The target was the NlpC/P60 domain of a probable endopeptidase, the NlpC homolog of Haemophilus influenzae. The site spanned its N-terminal segment, the end of a nearby helix and adjoining loops, and the binder was a nanobody.

Target sequence: LMGDKALASVYNEWVGTRYRMGGTTKRGIDCSAFMQTTFSEVFGIELPRSTAEQRHLGRKINKSELKKGDLVFFRKNNHVGVYIGNNQFMHASTGQGVTISSLDEKYWARTYTQSRRIM

Starting nanobody: AVQLQASGGGFVQPGGSLRLSCAASGFISSIFGIGWFRQAPGKEREFVSYIILRSGKTYYEDSVKGRFTISRDNSKNTVYLQMNSLRAEDTATYYCAARLRRRYGEPAKEYWGQGTQVTVSS

The predicted pose of the binder on its target:
Amino acid sequence: LMGDKALASVYNEWVGTRYRMGGTTKRGIDCSAFMQTTFSEVFGIELPRSTAEQRHLGRKINKSELKKGDLVFFRKNNHVGVYIGNNQFMHASTGQGVTISSLDEKYWARTYTQSRRIM
Amino acid sequence: AVQLQASGGGFVQPGGSLRLSCAASGFISSIFGIGWFRQAPGKEREFVSYIILRSGKTYYEDSVKGRFTISRDNSKNTVYLQMNSLRAEDTATYYCAARLRRRYGEPAKEYWGQGTQVTVSS
């Protein structure tokens, strides 16, 4: 419950922030840095910097068992977001910046790689 | 280790106010946030309010929003819950809990204070 509201707060603060490879700020942020920001602010957990490191964290979770706070990976583990319930995830999209997308959307369903639970 | 001391509960009529305190001691530099939770008899413990100590960001359960205010006094390592416009449904044992910052791979640690009773009745 507290995590739900904190995830929403992070989204409201960051929505629309542009994607920038290597970026870590409101001027531009990449997908794994946005996960670092999100987990630090929501859970007090410092994640490693890169998607390559993040894709190995925790334990693998079946798509049907997703819970808020699980990491979701796409495009052969090269893109990462955080599950926020209702088949939706929050991420820094290369095309849209920080946004919410659906796992049901054709592109994201097709490129889905795995999910991981790190808590 | 972190120790939490919750206080400030009591008996109050509907519409009244109370202020709860949660004093932290021990290894407090690693605390990420402190929250208030409550449990009425026969019910599960539920979230009430939370504050992230570094940023000051606050969070509230919908039923208490506008009536309760969480705040901090970092000089005293104390978090407060100001409870206004109290209702019978707010009757519960109130607990504060601290969540620690950690790097990925470290075990999660939470520390809980003893409960303080809040009773709202005519």
């Amino acid at each position: 419950l507290m995590g739900d509201k904190a995830l929403a707060s992070v989204y409201n603060e960051w929505v629309g922030t542009r994607y920038r490879m290597g970026g870590t700020t409101k001027r531009g942020i990449d997908c794994s840095a946005f996960m670092q920001t999100t987990f630090s602010e929501v859970f007090g957990i410092e994640l490693p910097r890169s998607t390559a490191e993040q894709r190995h964290l925790g334990r693998k979770i079946n798509k049907s068992e997703l819970k808020k706070g699980d990491l979701v990976f796409f495009r052969k583990n090269n893109h990462v977001g955080v599950y926020i319930g209702n088949n939706q995830f929050m991420h820094a999209s290369t095309g849209q910046g920080v946004t919410i997308s659906s796992l049901d959307e054709k592109y994201w369903a097709r490129t889905y790689t795995q999910s991981r639970r790190i808590m | 280790a972190v120790q939490l001391q919750a206080s400030g509960g009591g008996f109050v009529q509907p519409g009244g106010s109370l202020r709860l305190s949660c004093a932290a001691s021990g290894f407090i530099s690693s605390i990420f946030g402190i929250g208030w939770f409550r449990q009425a008899p026969g019910k599960e413990r539920e979230f009430v309010s939370y504050i992230i100590l570094r940023s000051g960001k606050t969070y509230y359960e919908d039923s208490v929003k506008g009536r309760f205010t969480i705040s901090r006094d970092n000089s005293k390592n104390t978090v407060y819950l100001q409870m206004n416009s109290l209702r019978a449904e707010d009757t519960a044992t109130y607990y504060c809990a601290a969540r620690l910052r950690r790097r990925y791979g470290e075990p999660a640690k939470e520390y809980w204070g003893q409960g303080t009773q809040v009773t709202v009745s005519s």

Numbering ran sequentially along each chain, without an antibody scheme. At the start, the binder's CDR2 lay against target Met2, Lys5, Ala6 and Ser9, Phe32 of CDR1 covered target Glu41 to Gly44, and CDR3 paired its backbone with target Gly44 and Glu46. Every structure and outcome here came from computational prediction, and none was measured in an assay.

Y59H left computed binding about the same. In CDR2, Tyr59 had rested on target Lys5, Ala6 and Ser9, whereas the histidine met Leu1 and Met2 in a shifted pose. Binder Lys57 lost its salt bridges while Arg54 gained one to target Glu41, so the changes may have offset each other. The starting design remained the baseline.

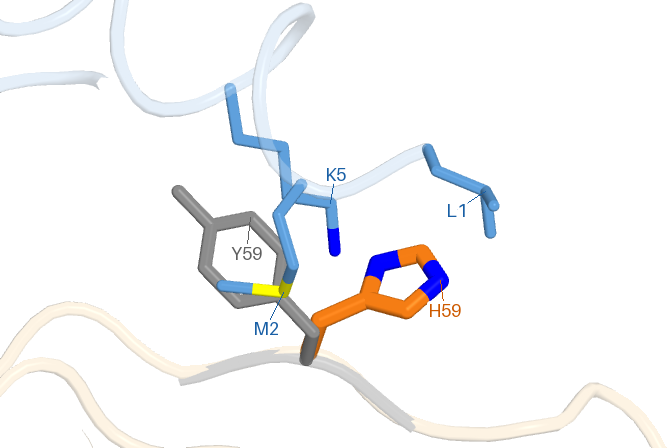
Y59H is shown with the old binder laid onto the new pose, the old side chain gray, the new one orange, and target Leu1, Met2 and Lys5 blue. Each close-up shows one of several predicted models, with close polar atoms joined by dashes; some don't hold up in repeat predictions, and the text doesn't count them.

K57N made a far better predicted binder. The CDR2 lysine had formed salt bridges with target Glu13 and Glu41; the shorter, neutral asparagine hydrogen-bonded to Ser9 instead. Binder Thr58 gained a backbone hydrogen bond to target Lys5, which gave up its links to binder Tyr60 and Asp62. A compact residue may have let CDR2 settle against the helix in a way worth more than the charge pairs. This mutant became the baseline.

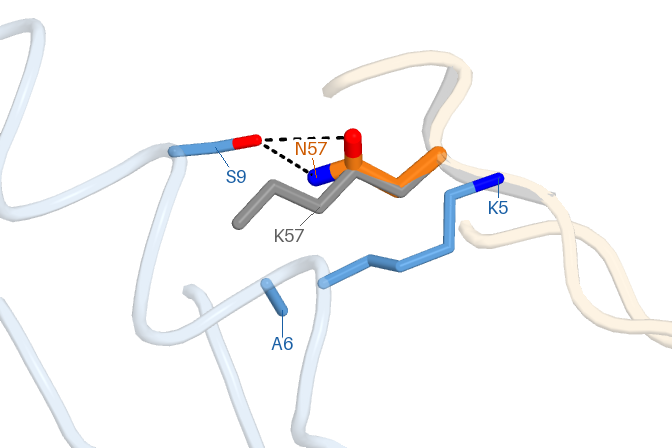
K57N is shown beside target Lys5, Ala6 and Ser9, with the old binder laid onto the new pose.

With Y50F, computed binding went up. Removing the hydroxyl left this CDR2 ring only grazing target Met2, against which the tyrosine had packed, and binder Phe32 and Tyr59 also lost contacts. These losses did not explain the gain. The mutation joined K57N in the baseline.

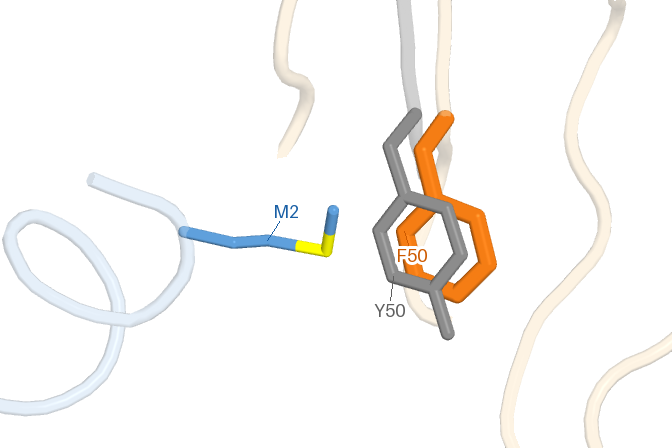
Y50F is shown beside target Met2.

F50I/Y104L was a far poorer predicted binder and was dropped. Binder Ile50 contacted target Met2. In CDR3, Leu104 kept hydrophobic contact with target Leu57 and Ile118 and added Ile45, but lacked the tyrosine's backbone pairing with Glu46 and its hydrogen bond to the Gly58 backbone. The pose shifted, and CDR2 lost its bonds to target Ser9 and Lys5. Losing polar anchors plausibly mattered, though neither mutation was tested alone.

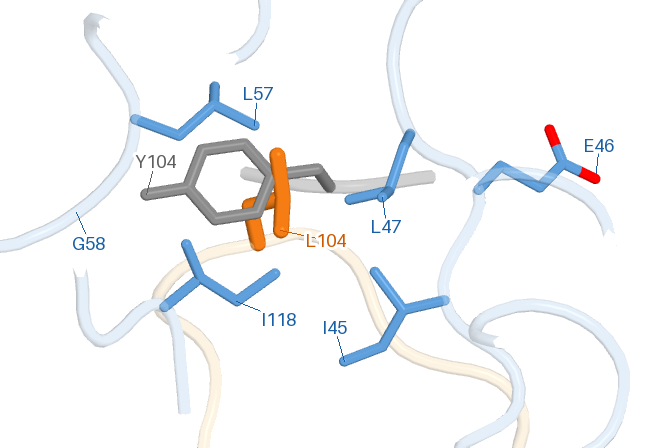
Y104L is shown among target Ile45, Glu46, Leu57, Gly58 and Ile118.

F50Y/L100E sent computed binding sharply down, and the baseline stood. The restored Tyr50 leaned on target Met2 again, while Glu100 in CDR3, like the leucine before it, only brushed target Gly44. The CDR2 hydrogen bonds to target Ser9 and Lys5 disappeared. Tyr50 had already proved less favorable, and a new negative charge near target Glu41 and Glu46 may have added to the cost.

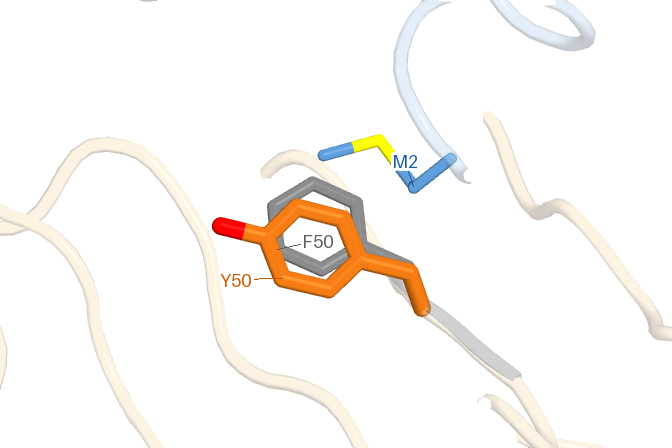
F50Y is shown beside target Met2, with the old binder laid onto the new pose.

N57R gave a much poorer predicted binder and was not kept. Arginine preserved the hydrogen bond to target Ser9 and recovered the salt bridges to Glu13 and Glu41. However, binder Thr58 lost its bond to target Lys5, and binder Arg101 lost its bonds to target Ser40. As with lysine, a long cationic side chain seemed to reach the acids at the expense of the fit elsewhere.

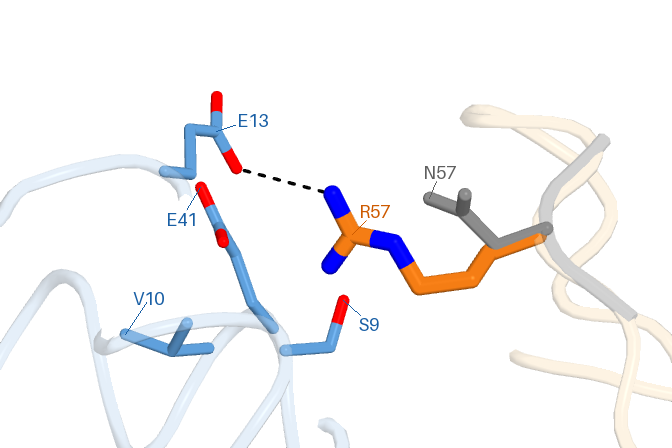
N57R is shown with target Ser9, Val10, Glu13 and Glu41, the old binder overlaid on the new pose.

Computed binding fell steeply with F50L/R102Y, leaving the baseline unchanged. Binder Phe50 had made only marginal contact with target Met2, while Arg102 in CDR3 had paired its backbone with target Gly44 and Glu46 and lain against Ile45. The mutant could not be placed reliably, so its contacts were unknown. Disruption of the CDR3 pairing was possible, but either mutation could have been responsible.

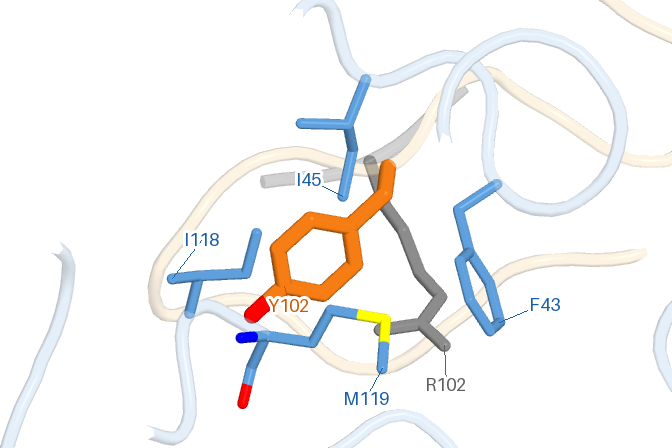
R102Y is shown with target Phe43, Ile45, Ile118 and Met119, the old binder overlaid on the new pose.

F32H/N57R was a far poorer predicted binder and was set aside. Binder Phe32 had covered target Val42, Phe43 and Gly44; the more polar histidine touched Glu41 and Gly44 and hydrogen-bonded to the Glu41 backbone, but no longer packed against the two hydrophobic residues. Binder Arg57 again bridged to the target's acids, and the bonds to target Lys5 and Ser40 were again lost. Since N57R alone had caused a large drop, the histidine's share was unclear.

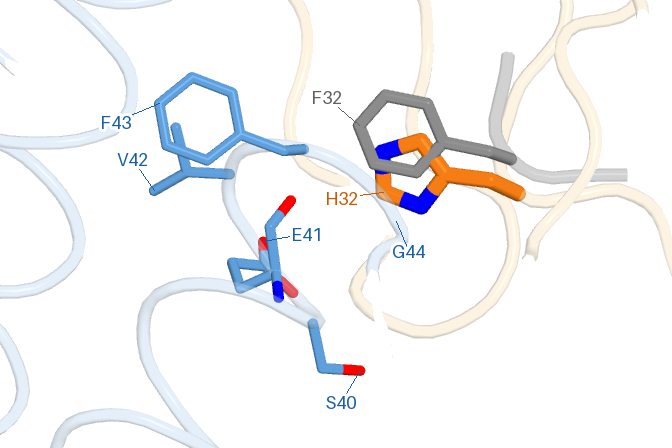
F32H is shown against target Ser40 through Gly44.

With N57W/Y59L, computed binding went down, and neither mutation was retained. The tryptophan kept a hydrogen bond to target Ser9 and spread over Ala6, Ser9, Val10 and Glu41, while binder Leu59 contacted target Met2 as the tyrosine had. Binder Thr58 lost its bond to target Lys5, and binder Arg101 its bond to the target Ser40 backbone. This resembled the arginine mutants and suggested a cost of bulk at binder position 57, although Y59L may have contributed.

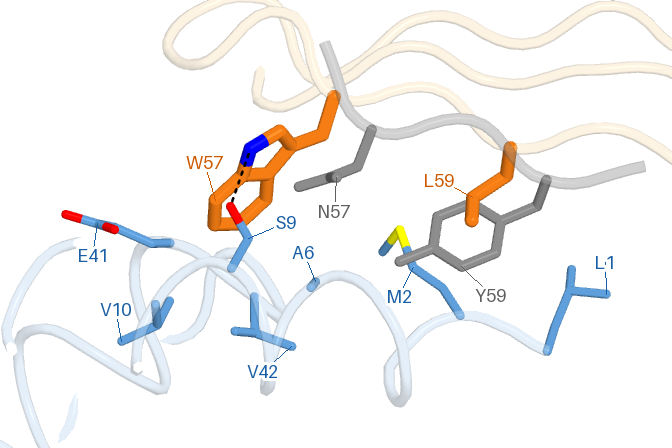
N57W/Y59L is shown with target Leu1, Met2, Ala6, Ser9, Val10, Glu41 and Val42.

I52Y made no appreciable difference to computed binding. The CDR2 isoleucine had only skimmed target Ala6, Glu41 and Val42; tyrosine pressed against Ala6 and Val42 and hydrogen-bonded to the Val42 backbone. Binder Phe32 lost its own contact with that valine, so one ring may simply have taken over from another. The baseline kept Ile52.

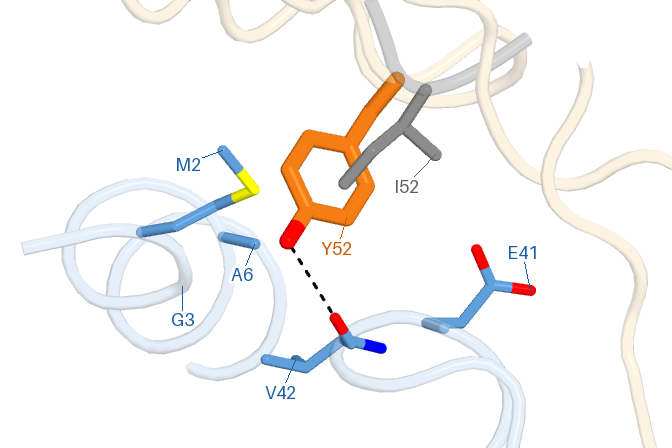
I52Y is shown among target Met2, Gly3, Ala6, Glu41 and Val42.

After A108V, computed binding was essentially unchanged. Neither alanine nor valine at this CDR3 position held a consistent contact with the target, which fitted the neutral result. Binder Phe32 and Tyr59 picked up contacts without evident benefit, and the mutation was not carried forward.

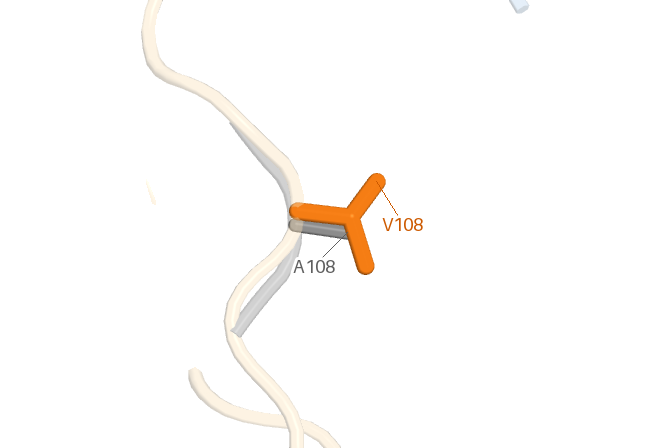
A108V is shown with no target residue near enough to draw.

F32M/L100R produced a much poorer predicted binder, so the baseline held. Binder Phe32 had rested on target Val42, Phe43 and Gly44, and binder Leu100 had only just reached Gly44. No dependable pose emerged for the mutant, leaving its new contacts unknown. A flexible methionine may have covered that patch less well than the aromatic ring, but its effect could not be separated from that of the added arginine.

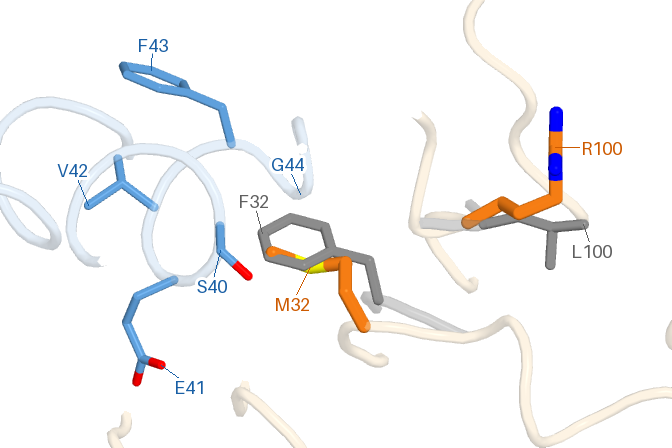
F32M/L100R is shown with target Ser40, Glu41, Val42, Phe43 and Gly44.

N57T/L100I was a slightly better predicted binder and became the baseline. Threonine exchanged the asparagine's hydrogen bond to target Ser9 for packing against Lys5 and Ala6, as might suit a small side chain with a methyl group. Binder Ile100 made no stable contact where leucine had grazed target Gly44, and binder Phe32 regained target Glu41. The small gain could not be assigned to either mutation.

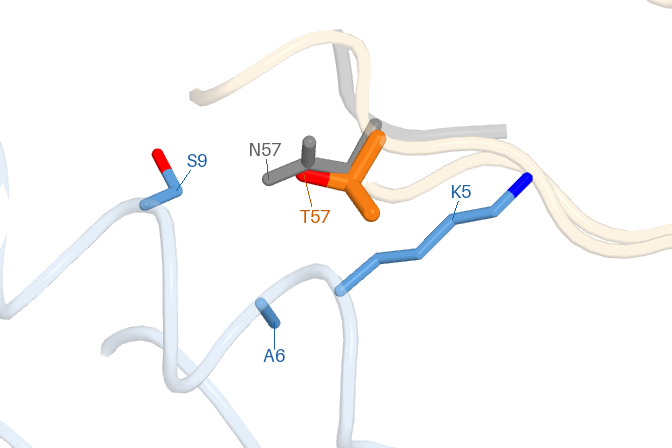
N57T is shown beside target Lys5, Ala6 and Ser9.

Y104F lowered computed binding, so the tyrosine stayed. Phenylalanine preserved the backbone pairing with target Glu46 and the packing against Leu57 and Ile118, but had no hydroxyl to bond to the Gly58 backbone. That missing bond was the likeliest cause, although contacts also changed around target Glu46, which lost binder Arg103 and gained a salt bridge with binder Arg101.

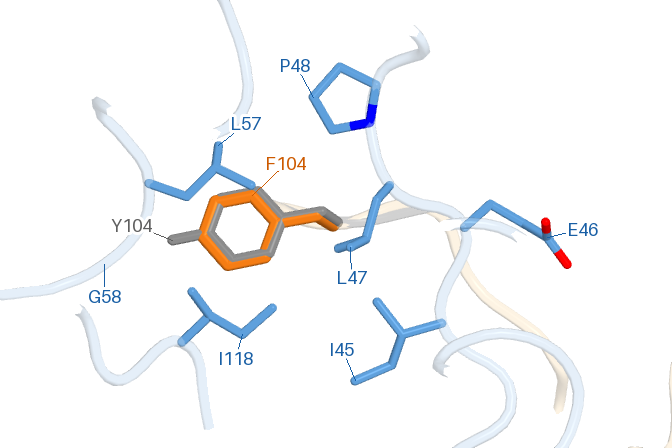
Y104F is shown among target Ile45, Glu46, Leu57, Gly58 and Ile118.

The best design overall carried Y50F/K57T/L100I. It was a far better predicted binder than the start, with a confidently modelled interface.

Final nanobody: AVQLQASGGGFVQPGGSLRLSCAASGFISSIFGIGWFRQAPGKEREFVSFIILRSGTTYYEDSVKGRFTISRDNSKNTVYLQMNSLRAEDTATYYCAARIRRRYGEPAKEYWGQGTQVTVSS

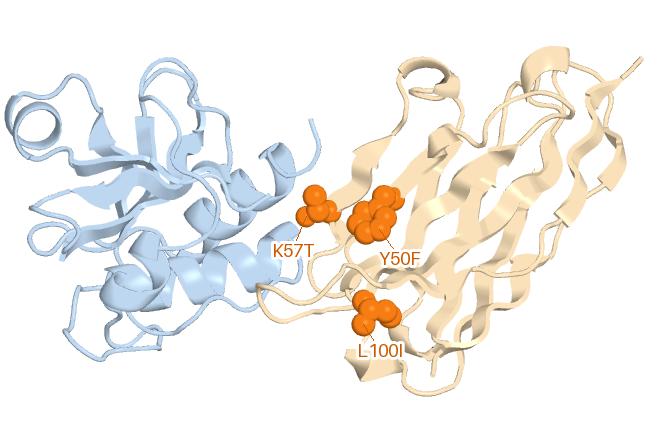
The whole final complex is shown with the target pale blue, the binder pale orange and the side chains that differ from the start as orange spheres.

Taken together, the predictions favored a CDR3 that paired its backbone with target Gly44 and Glu46 through Arg102 and Tyr104, with Arg101 bonded to target Ser40. Binder position 104 did best as tyrosine, its ring on target Leu57 and Ile118 and its hydroxyl available to Gly58. The favored designs also retained Phe32 over target Val42 to Gly44, although binder positions 32 and 102 were never changed alone.

Against the target's N-terminal helix, the predictions favored a small, neutral residue, asparagine or threonine, at binder position 57, with the Thr58 backbone bonded to target Lys5. They preferred phenylalanine to tyrosine at binder position 50, and tolerated His59, Tyr52 and Val108 without gain. The main things to avoid were removing the Tyr104 hydroxyl and placing a long cationic, or probably any bulky, side chain at binder position 57, even one that added salt bridges.